# A nanobody interface on a CENP-V/GFA domain protein

A loop threonine, lying between two strands, was the most distinctive residue of the site studied here, on the CENP-V/GFA domain-containing protein of Mastigocoleus testarum BC008. All structures and binding outcomes below came from prediction, and none was measured.

Target sequence: MRQKLTGGCLCKSIRYEVDEVFDSGYCHCSMCRKLSGAPVLVWGVVKAPYFRLVKGTPTEYASSENGIRGFCPTCGSQLFYRNKVSDDIEINLGTLDNPELVEPKVHVFTDNQLSWFQLSDSLPRYQDNVIPDPEYRSGNSQ

Starting nanobody (VHH): EVQLVESGGGLVQAGGSLRLSCVASGITLSDDSVAWYRQPPGNERDWVATIFLGSTSYADSVKGRFTVSRDNAKNTLYLQMNSLEPEDTATYYCWDSKHNIWGQGTLVTVSS

A model of the two together, with the target as the first chain:
């Protein structure tokens, strides 16, 4: 069953739709922490053909050789990460209109997890990325 | 010298058509994310159309009337505007999001 999800930035100048989030998790890496200003960033993976802008266009920041982060230039909301050699887009789940429709499935980069930030769920936890794909990890590992 | 230069604006009667061009120099237009915006007289700049990751999207006010496209060999972004209305009167700008640069704009005036 495919469930269309909607989201966007705080000021609503950028709006998007996604057809399905097929993977999700918590990223504890230092880059995600600095990007968001929060102890963890929660992501959902969407294939590019299933992601559509319906209003506005985000500004993009090249955070590594292959990693690109999209944000609202008006209000600063961080909307997605993408790797330019992949057709996957990782949306920041906190930017969904109904974020409870997607539950995270995993914790990654827990070797960077802040000691005062504890979560009591029983989800799988990996000290670094779940899959050792150097191309995929280049934007998320640092 | 990095520039985006819009052209093709002018005066047209309602119901008419124009094609705008945006030629990039000093950079290659982003493969992934380029857009048209417009600024009506006395108002703020409004989003019109985007090419993002091979997909096009449009503001509701222009859907079905405007088509965005690009020609990579000419390093040019286009906006085909059909069935023009007086409310489309504006200065039209192109924008490359990766390089965060704007053109200087081309004026479109639609008379009733």
């Amino acid at each position: 069953m495919r469930q269309k999800l909607t989201g966007g930035c705080l000021c609503k100048s950028i709006r998007y739709e996604v057809d399905e989030v097929f993977d999700s998790g918590y990223c504890h890496c230092s880059m995600c922490r600095k990007l968001s200003g929060a102890p963890v960033l929660v992501w959902g993976v969407v294939k590019a053909p299933y992601f559509r802008l319906v209003k506005g266009t985000p500004t993009e920041y090249a955070s590594s050789e292959n990693g690109i982060r999209g944000f609202c230039p008006t209000c600063g909301s961080q909307l997605f990460y993408r790797n330019k050699v992949s057709d996957d887009i990782e949306i920041n789940l906190g930017t969904l209109d109904n974020p409870e429709l997607v539950e995270p499935k995993v914790h990654v980069f827990t070797d960077n997890q802040l000691s005062w930030f504890q979560l009591s769920d029983s989800l799988p936890r990996y000290q670094d990325n779940v899959i050792p794909d150097p191309e995929y990890r280049s934007g998320n590992s640092q | 010298e990095v520039q985006l230069v819009e052209s093709g604006g002018g005066l047209v009667q309602a119901g008419g058509s124009l094609r705008l061009s945006c030629v990039a120099s000093g950079i290659t237009l982003s493969d992934d994310s380029v857009a048209w915006y417009r600024q009506p007289p006395g108002n703020e700049r409004d989003w019109v159309a985007t090419i993002f990751l091979g997909s096009t999207s449009y503001a509701d006010s222009v859907k079905g009337r405007f088509t965005v496209s690009r020609d990579n060999a000419k390093n040019t972004l286009y906006l085909q505007m059909n069935s023009l209305e007086p409310e489309d009167t504006a200065t039209y700008y192109c924008w490359d999001s990766k390089h965060n640069i704007w053109g200087q704009g081309t004026l479109v005036t639609v008379s009733s």

Numbering runs sequentially along each chain and follows no antibody scheme. In the starting model that threonine, target T57, met binder W47, T50 and W95, while binder F52 lay against target F51, L53 and F80, and binder D32 formed a salt bridge with target R82. In each round, a script mutated the incumbent, the best design so far. All mutations refer to the binder.

## The threonine loop and its flanking strands

Round 1 introduced T50N/S97A. Binder T50, in CDR2, had packed and hydrogen-bonded against target T57, while S97, in CDR3, only grazed target P58, T59 and E60. The predicted verdict was a loss, and the starting design stayed. The variant could not be placed reliably. Asparagine lacks threonine's methyl group and may have fitted the loop less well, but the mutations were not tested separately.

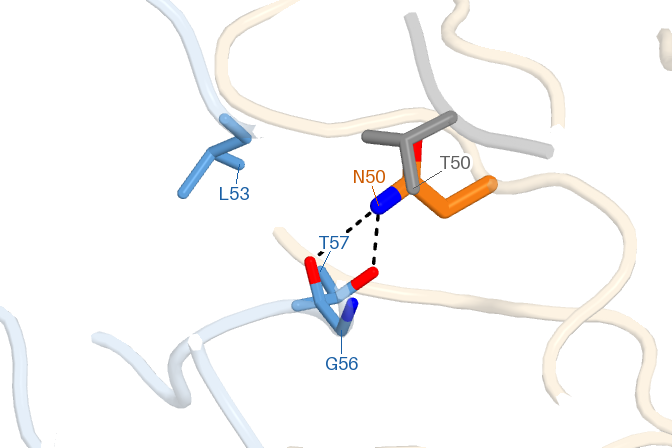
T50N near target L53, G56 and T57, with the old side chain gray, the new one orange and target residues blue. Here and below, any dashes link polar atoms that lie close in one sampled model; some don't hold up in repeat predictions, and the text doesn't count them.

Round 2 tested S57R, at a CDR2 serine that hydrogen-bonded to the backbone of target L53. With arginine present, the binder's hold was predicted to loosen, and the mutation was dropped. No dependable complex emerged. A long, charged side chain was probably ill suited to a close approach to the strand.

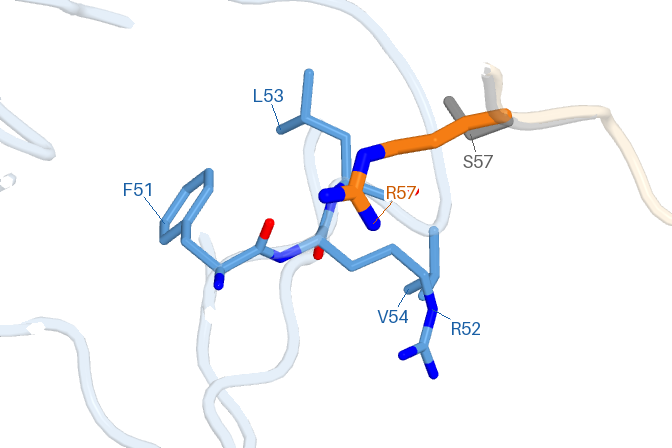
S57R laid onto the earlier pose, beside target F51, R52, L53 and V54.

Round 3 combined S33T/S97A/N100R. Binder S33, in CDR1, and S97 had only brushed the target around P58 and E60, and N100, in CDR3, had no steady partner. Predicted recognition was better, and this variant became the incumbent. T33 hydrogen-bonded to target E60, A97 packed against that residue and paired with it backbone to backbone, and R100 lay along target T59 while bonding to the E60 backbone. Binder A35 also gained contact with target T57, and F52 with target I89, although W95 lost its packing against target T59. Closer engagement of the strand plausibly explained the gain, which could not be assigned to one mutation.

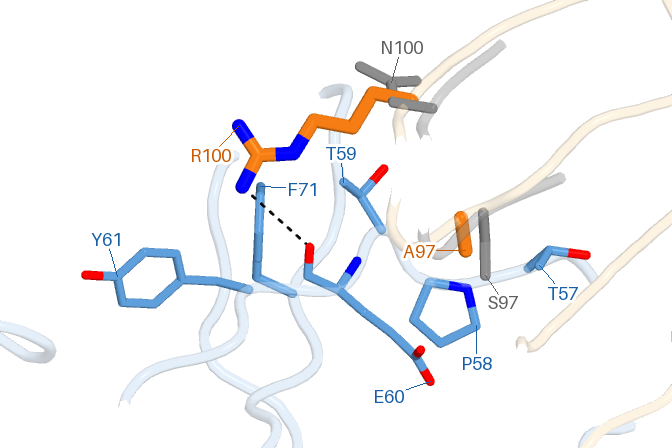
S97A/N100R beside target T57, P58, T59, E60, Y61 and F71.

## The hydrophobic patch and its rim

Round 4 made F52W, at the CDR2 residue nestled among target F51, L53, F80, R82 and I89. The variant was expected to bind far more weakly than the incumbent and was discarded. Its position on the target was unresolved. Tryptophan kept the aromatic character, so its larger ring was the likely difficulty.

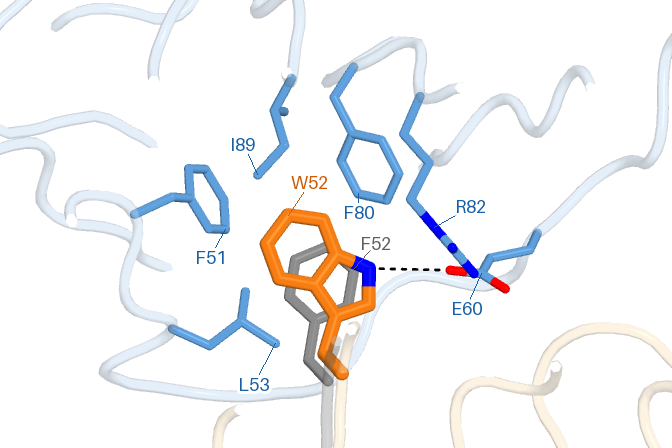
F52W among target F51, L53, E60, F80, R82 and I89.

Round 5 brought A35L/L53W/R100L. Binder A35, in CDR1, had touched target T57; L53, in CDR2, target R82 and I89; and R100, target T59 and the E60 backbone. With these mutations, predicted binding weakened sharply, and none was kept. No credible arrangement was found. Added bulk at 35 or 53, or the loss of arginine's hydrogen bond, could each have contributed.

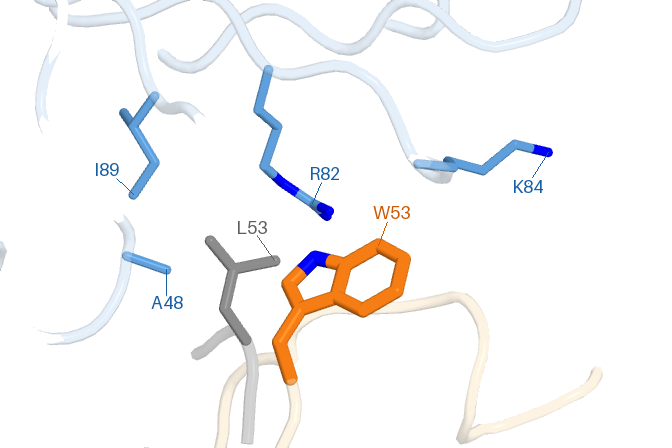
L53W laid onto the earlier pose, near target A48, R82, K84 and I89.

Round 6 paired L53M/S57N. The leucine had rested on target R82 and I89, and the serine had bonded to the backbone of target L53. The variant showed better predicted binding and replaced the incumbent. M53 now reached target A48 and D87 as well as R82, leaving I89. N57 kept the backbone bond and added packing against target L53, as did binder T50. Flexible methionine may have followed the rim of the patch more closely, and asparagine offered extra surface while staying polar; their shares were not separated.

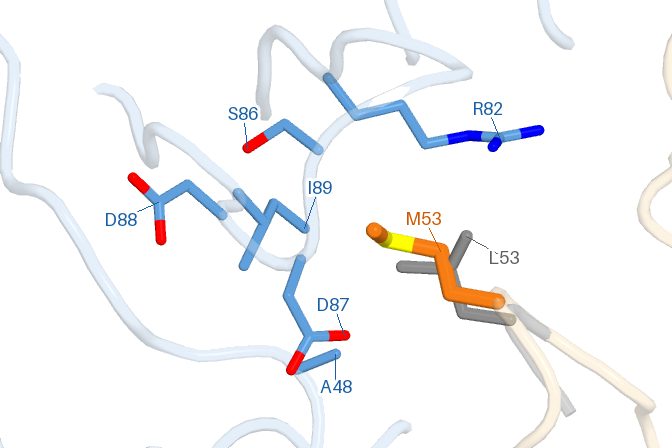
L53M near target A48, R82, S86, D87, D88 and I89.

Round 7 applied F52N/N57I, replacing the ring in the hydrophobic patch and the amide bonded to the backbone of target L53. The computed verdict was a heavy loss, leaving the incumbent in place. The binder found no settled orientation. Presumably asparagine covered the greasy surface poorly, or isoleucine, whose side chain cannot hydrogen-bond, failed the backbone.

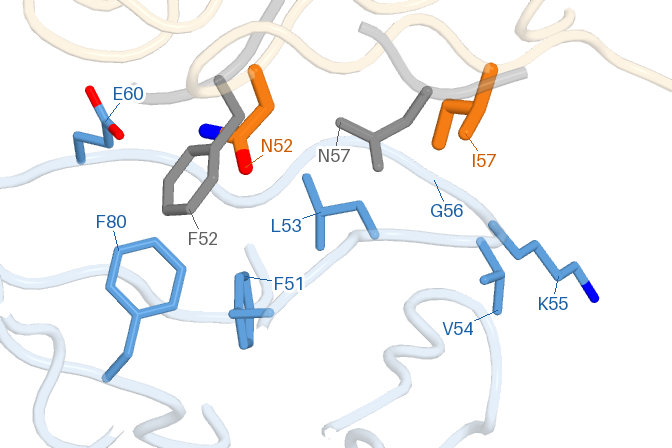
F52N/N57I beside target F51, L53, V54, K55, G56, E60 and F80.

Round 8 tested M53L/N57S/R100D. Binder M53 had contacted target A48, R82 and D87, N57 target L53, and R100 target T59 and E60. With all three present, the hold was predicted to loosen greatly, and the set was rejected. No trustworthy pose remained. Because this variant differed from the round 3 design only by R100D, the aspartate was implicated: it is short and would bring negative charge toward target E60.

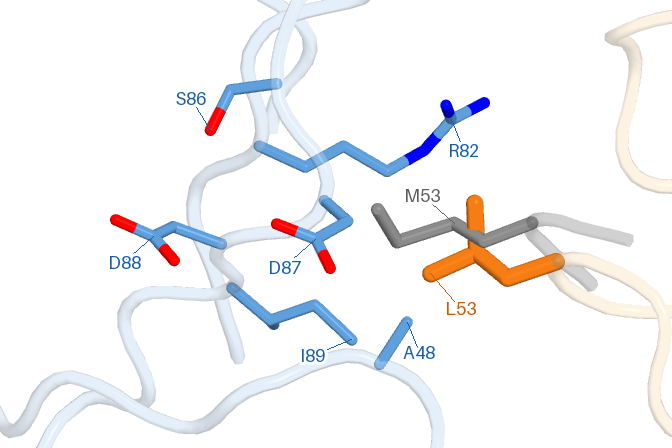
M53L near target A48, R82, S86, D87, D88 and I89.

## Around the glutamate and the loop

Round 9 introduced S55L/N57I/A97Y. Binder S55, in CDR2, had no consistent contact, whereas N57 and A97 bonded to the backbones of target L53 and E60, respectively. Modelled recognition was far poorer, and the incumbent stood. The complex was left undefined. Tyrosine might have crowded the backbone pairing, although N57I again removed a polar side chain and S55L could not be excluded.

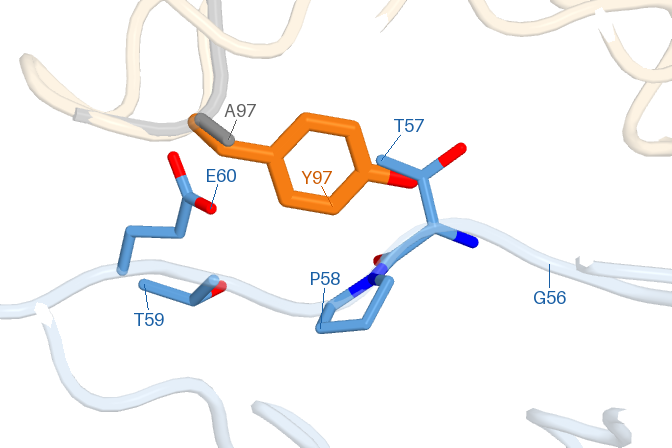
A97Y laid onto the earlier pose, beside target G56, T57, P58, T59 and E60.

Round 10 made T33Q/M53N, at the threonine bonded to target E60 and the methionine lying against target A48, R82 and D87. Much weaker binding than the incumbent's was expected, so neither was retained. Placement was uncertain. Glutamine may have been too long for the hydrogen bond, or asparagine too short and polar for the rim.

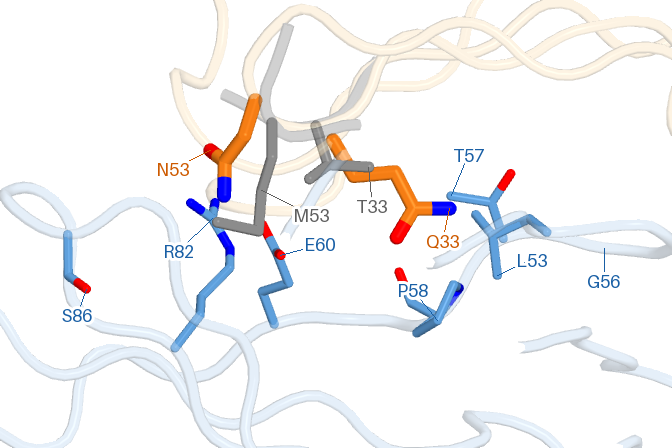
T33Q/M53N laid onto the earlier pose, near target L53, T57, P58, E60 and R82.

Round 11 tested T50M alone. Binder T50 had packed against target L53 and T57 and hydrogen-bonded to the latter. With methionine, predicted binding weakened severely, and threonine stayed. No reliable contacts could be read. Together with round 1, this suggested a need for both threonine's hydroxyl and its compact, branched shape.

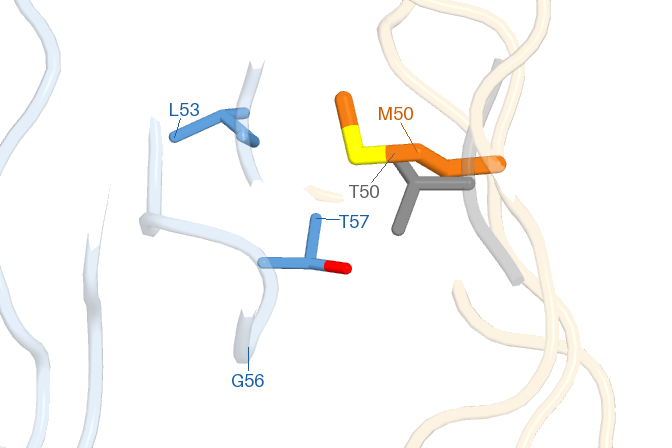
T50M beside target L53, G56 and T57.

Round 12 combined T33H/M53V/R100M, altering the binder's links to target E60, the rim around R82, and T59. The variant showed much poorer computed binding and was set aside. It lacked a convincing pose. Histidine's bulk, valine's short reach and methionine's lack of a side-chain donor were all possible causes.

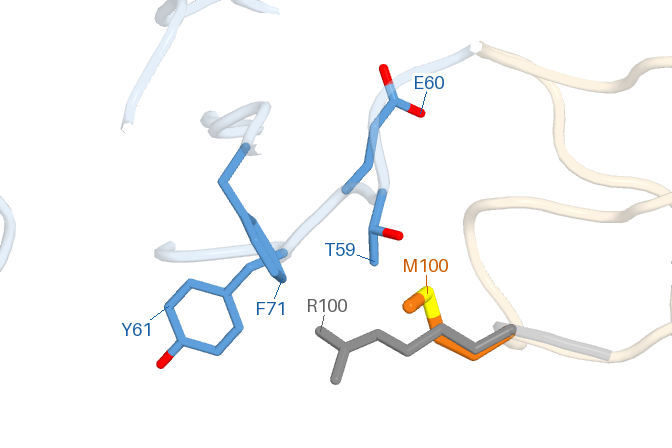
R100M laid onto the earlier pose, beside target T59, E60, Y61 and F71.

Round 13 applied A35S/A97V to the alanines that packed against target T57 and paired with the E60 backbone. The predicted verdict was a large loss, and both alanines were kept. The model did not settle on a complex. Modest as the changes were, a hydroxyl at 35 or branching at 97 may have disturbed a close fit.

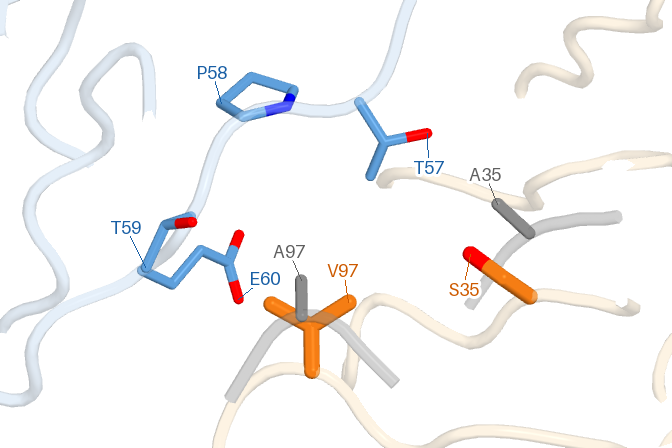
A35S/A97V beside target T57, P58, T59 and E60.

Round 14 made A35Y/W95T. Binder A35 had rested on target T57, while W95, in CDR3, by now only skimmed target T57, P58 and T59. Given this pair, the hold was expected to slacken drastically, and the incumbent remained. No binding mode was well supported. Tyrosine may have overfilled the space beside the loop, or the tryptophan may have supported the nanobody's own structure.

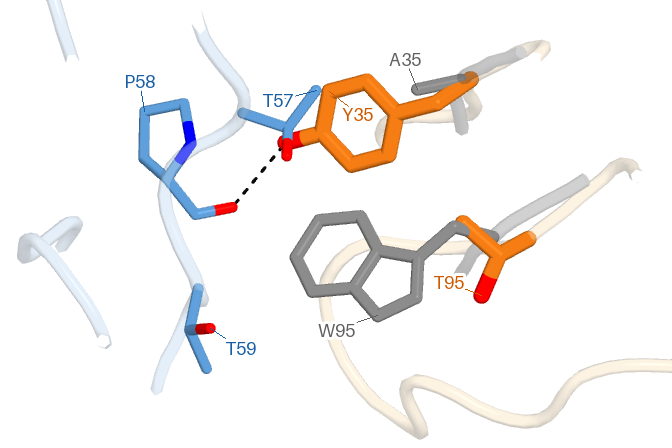
A35Y/W95T near target T57, P58 and T59.

Round 15 tested T33E, at the threonine that hydrogen-bonded to target E60. Predicted recognition was far poorer, and the mutation was abandoned. The variant had no well-defined position. Repulsion between the glutamates was a natural explanation, though size may also have mattered, since neutral glutamine and histidine had appeared in losing variants.

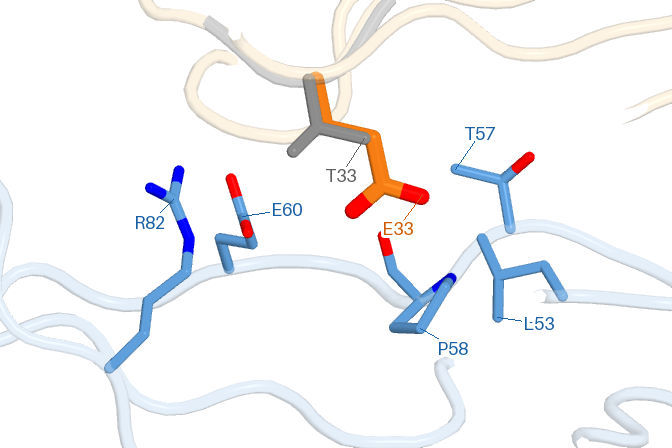
T33E laid onto the earlier pose, near target L53, T57, P58, E60 and R82.

## CDR2 and its neighbours

Round 16 introduced S55N, where the serine had no lasting contact with the target. The variant was expected to bind more strongly than the incumbent and took its place. N55 hydrogen-bonded to the backbone of target A48, in a helix. The longer amide probably bridged a gap that serine could not span.

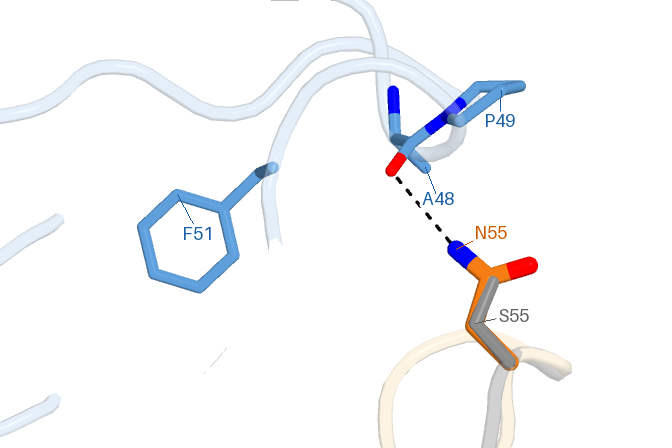
S55N near target A48, P49 and F51.

Round 17 brought T33S/M53L/K98R. Binder T33 now bonded to both target E60 and R82, M53 touched target A48, R82 and D87, and K98, in CDR3, lay loosely by target E60 and A62. With these mutations, modelled binding weakened, and the incumbent was retained. S33 kept only the E60 bond, L53 shifted to target A48, F51 and I89, and R98 sat near the like-charged target K84. Binder A35 lost target T57, and F52 lost target R82. Reduced contact with R82 and charge repulsion were both plausible causes.

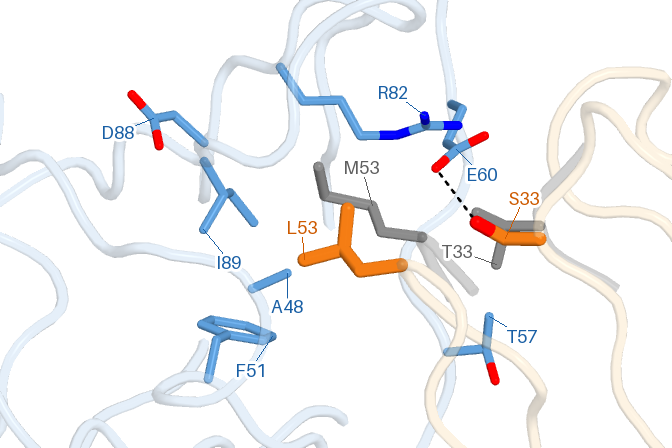
T33S/M53L near target A48, F51, T57, E60, R82, D88 and I89.

Round 18 combined T50H/N57F/R100I. Binder T50 had engaged target L53 and T57, N57 had bonded to the backbone of target L53, and R100 had lain along target T59. The variant showed far poorer predicted binding and was not adopted. No pose was convincing. Rings replacing compact polar residues may have crowded the interface, though the loss of arginine could also have contributed.

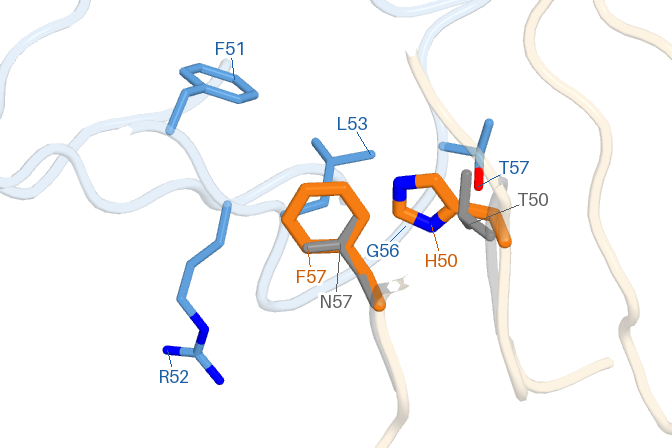
T50H/N57F laid onto the earlier pose, near target F51, R52, L53, G56 and T57.

## The assembled interface

The best design was that of round 16, carrying S33T/L53M/S55N/S57N/S97A/N100R. Its predicted binding was far better than that of the starting nanobody, with moderate confidence in the modelled interface.

Final sequence: EVQLVESGGGLVQAGGSLRLSCVASGITLSDDTVAWYRQPPGNERDWVATIFMGNTNYADSVKGRFTVSRDNAKNTLYLQMNSLEPEDTATYYCWDAKHRIWGQGTLVTVSS

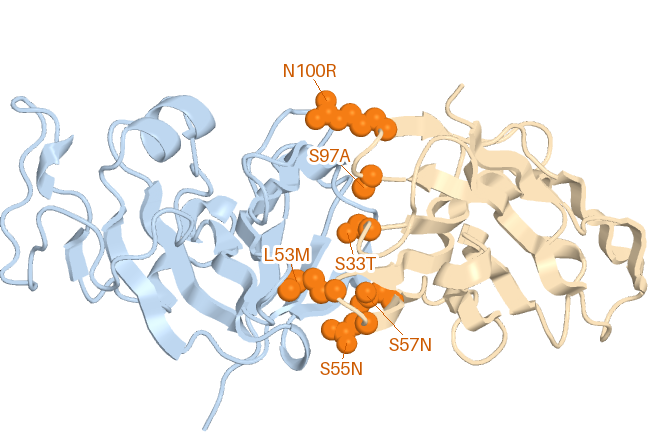
The whole final complex, with the target pale blue, the binder pale orange and side chains that differ from the start as orange spheres.

The predictions favored compact residues around target T57: threonine at binder position 50 and alanine at 35, alongside framework Y37 and W47, which both packed and hydrogen-bonded there. On the hydrophobic patch of target F51, L53, F80 and I89 they favored phenylalanine at binder 52, with methionine at 53 along the rim. Asparagines at binder 55 and 57 suited the backbone of target A48 and L53. Near target T59 and E60, the preferred binder residues were threonine at 33, which also reached target R82, alanine at 97 for backbone pairing, and arginine at 100.

The predictions disfavored acidic residues at binder 33 and 100, tryptophan at 52, methionine at 50 and arginine at 57. Bulk at 35 or 97 and nonpolar side chains at 57 or 100 also appeared unfavorable, although those were tested only in combination with other mutations.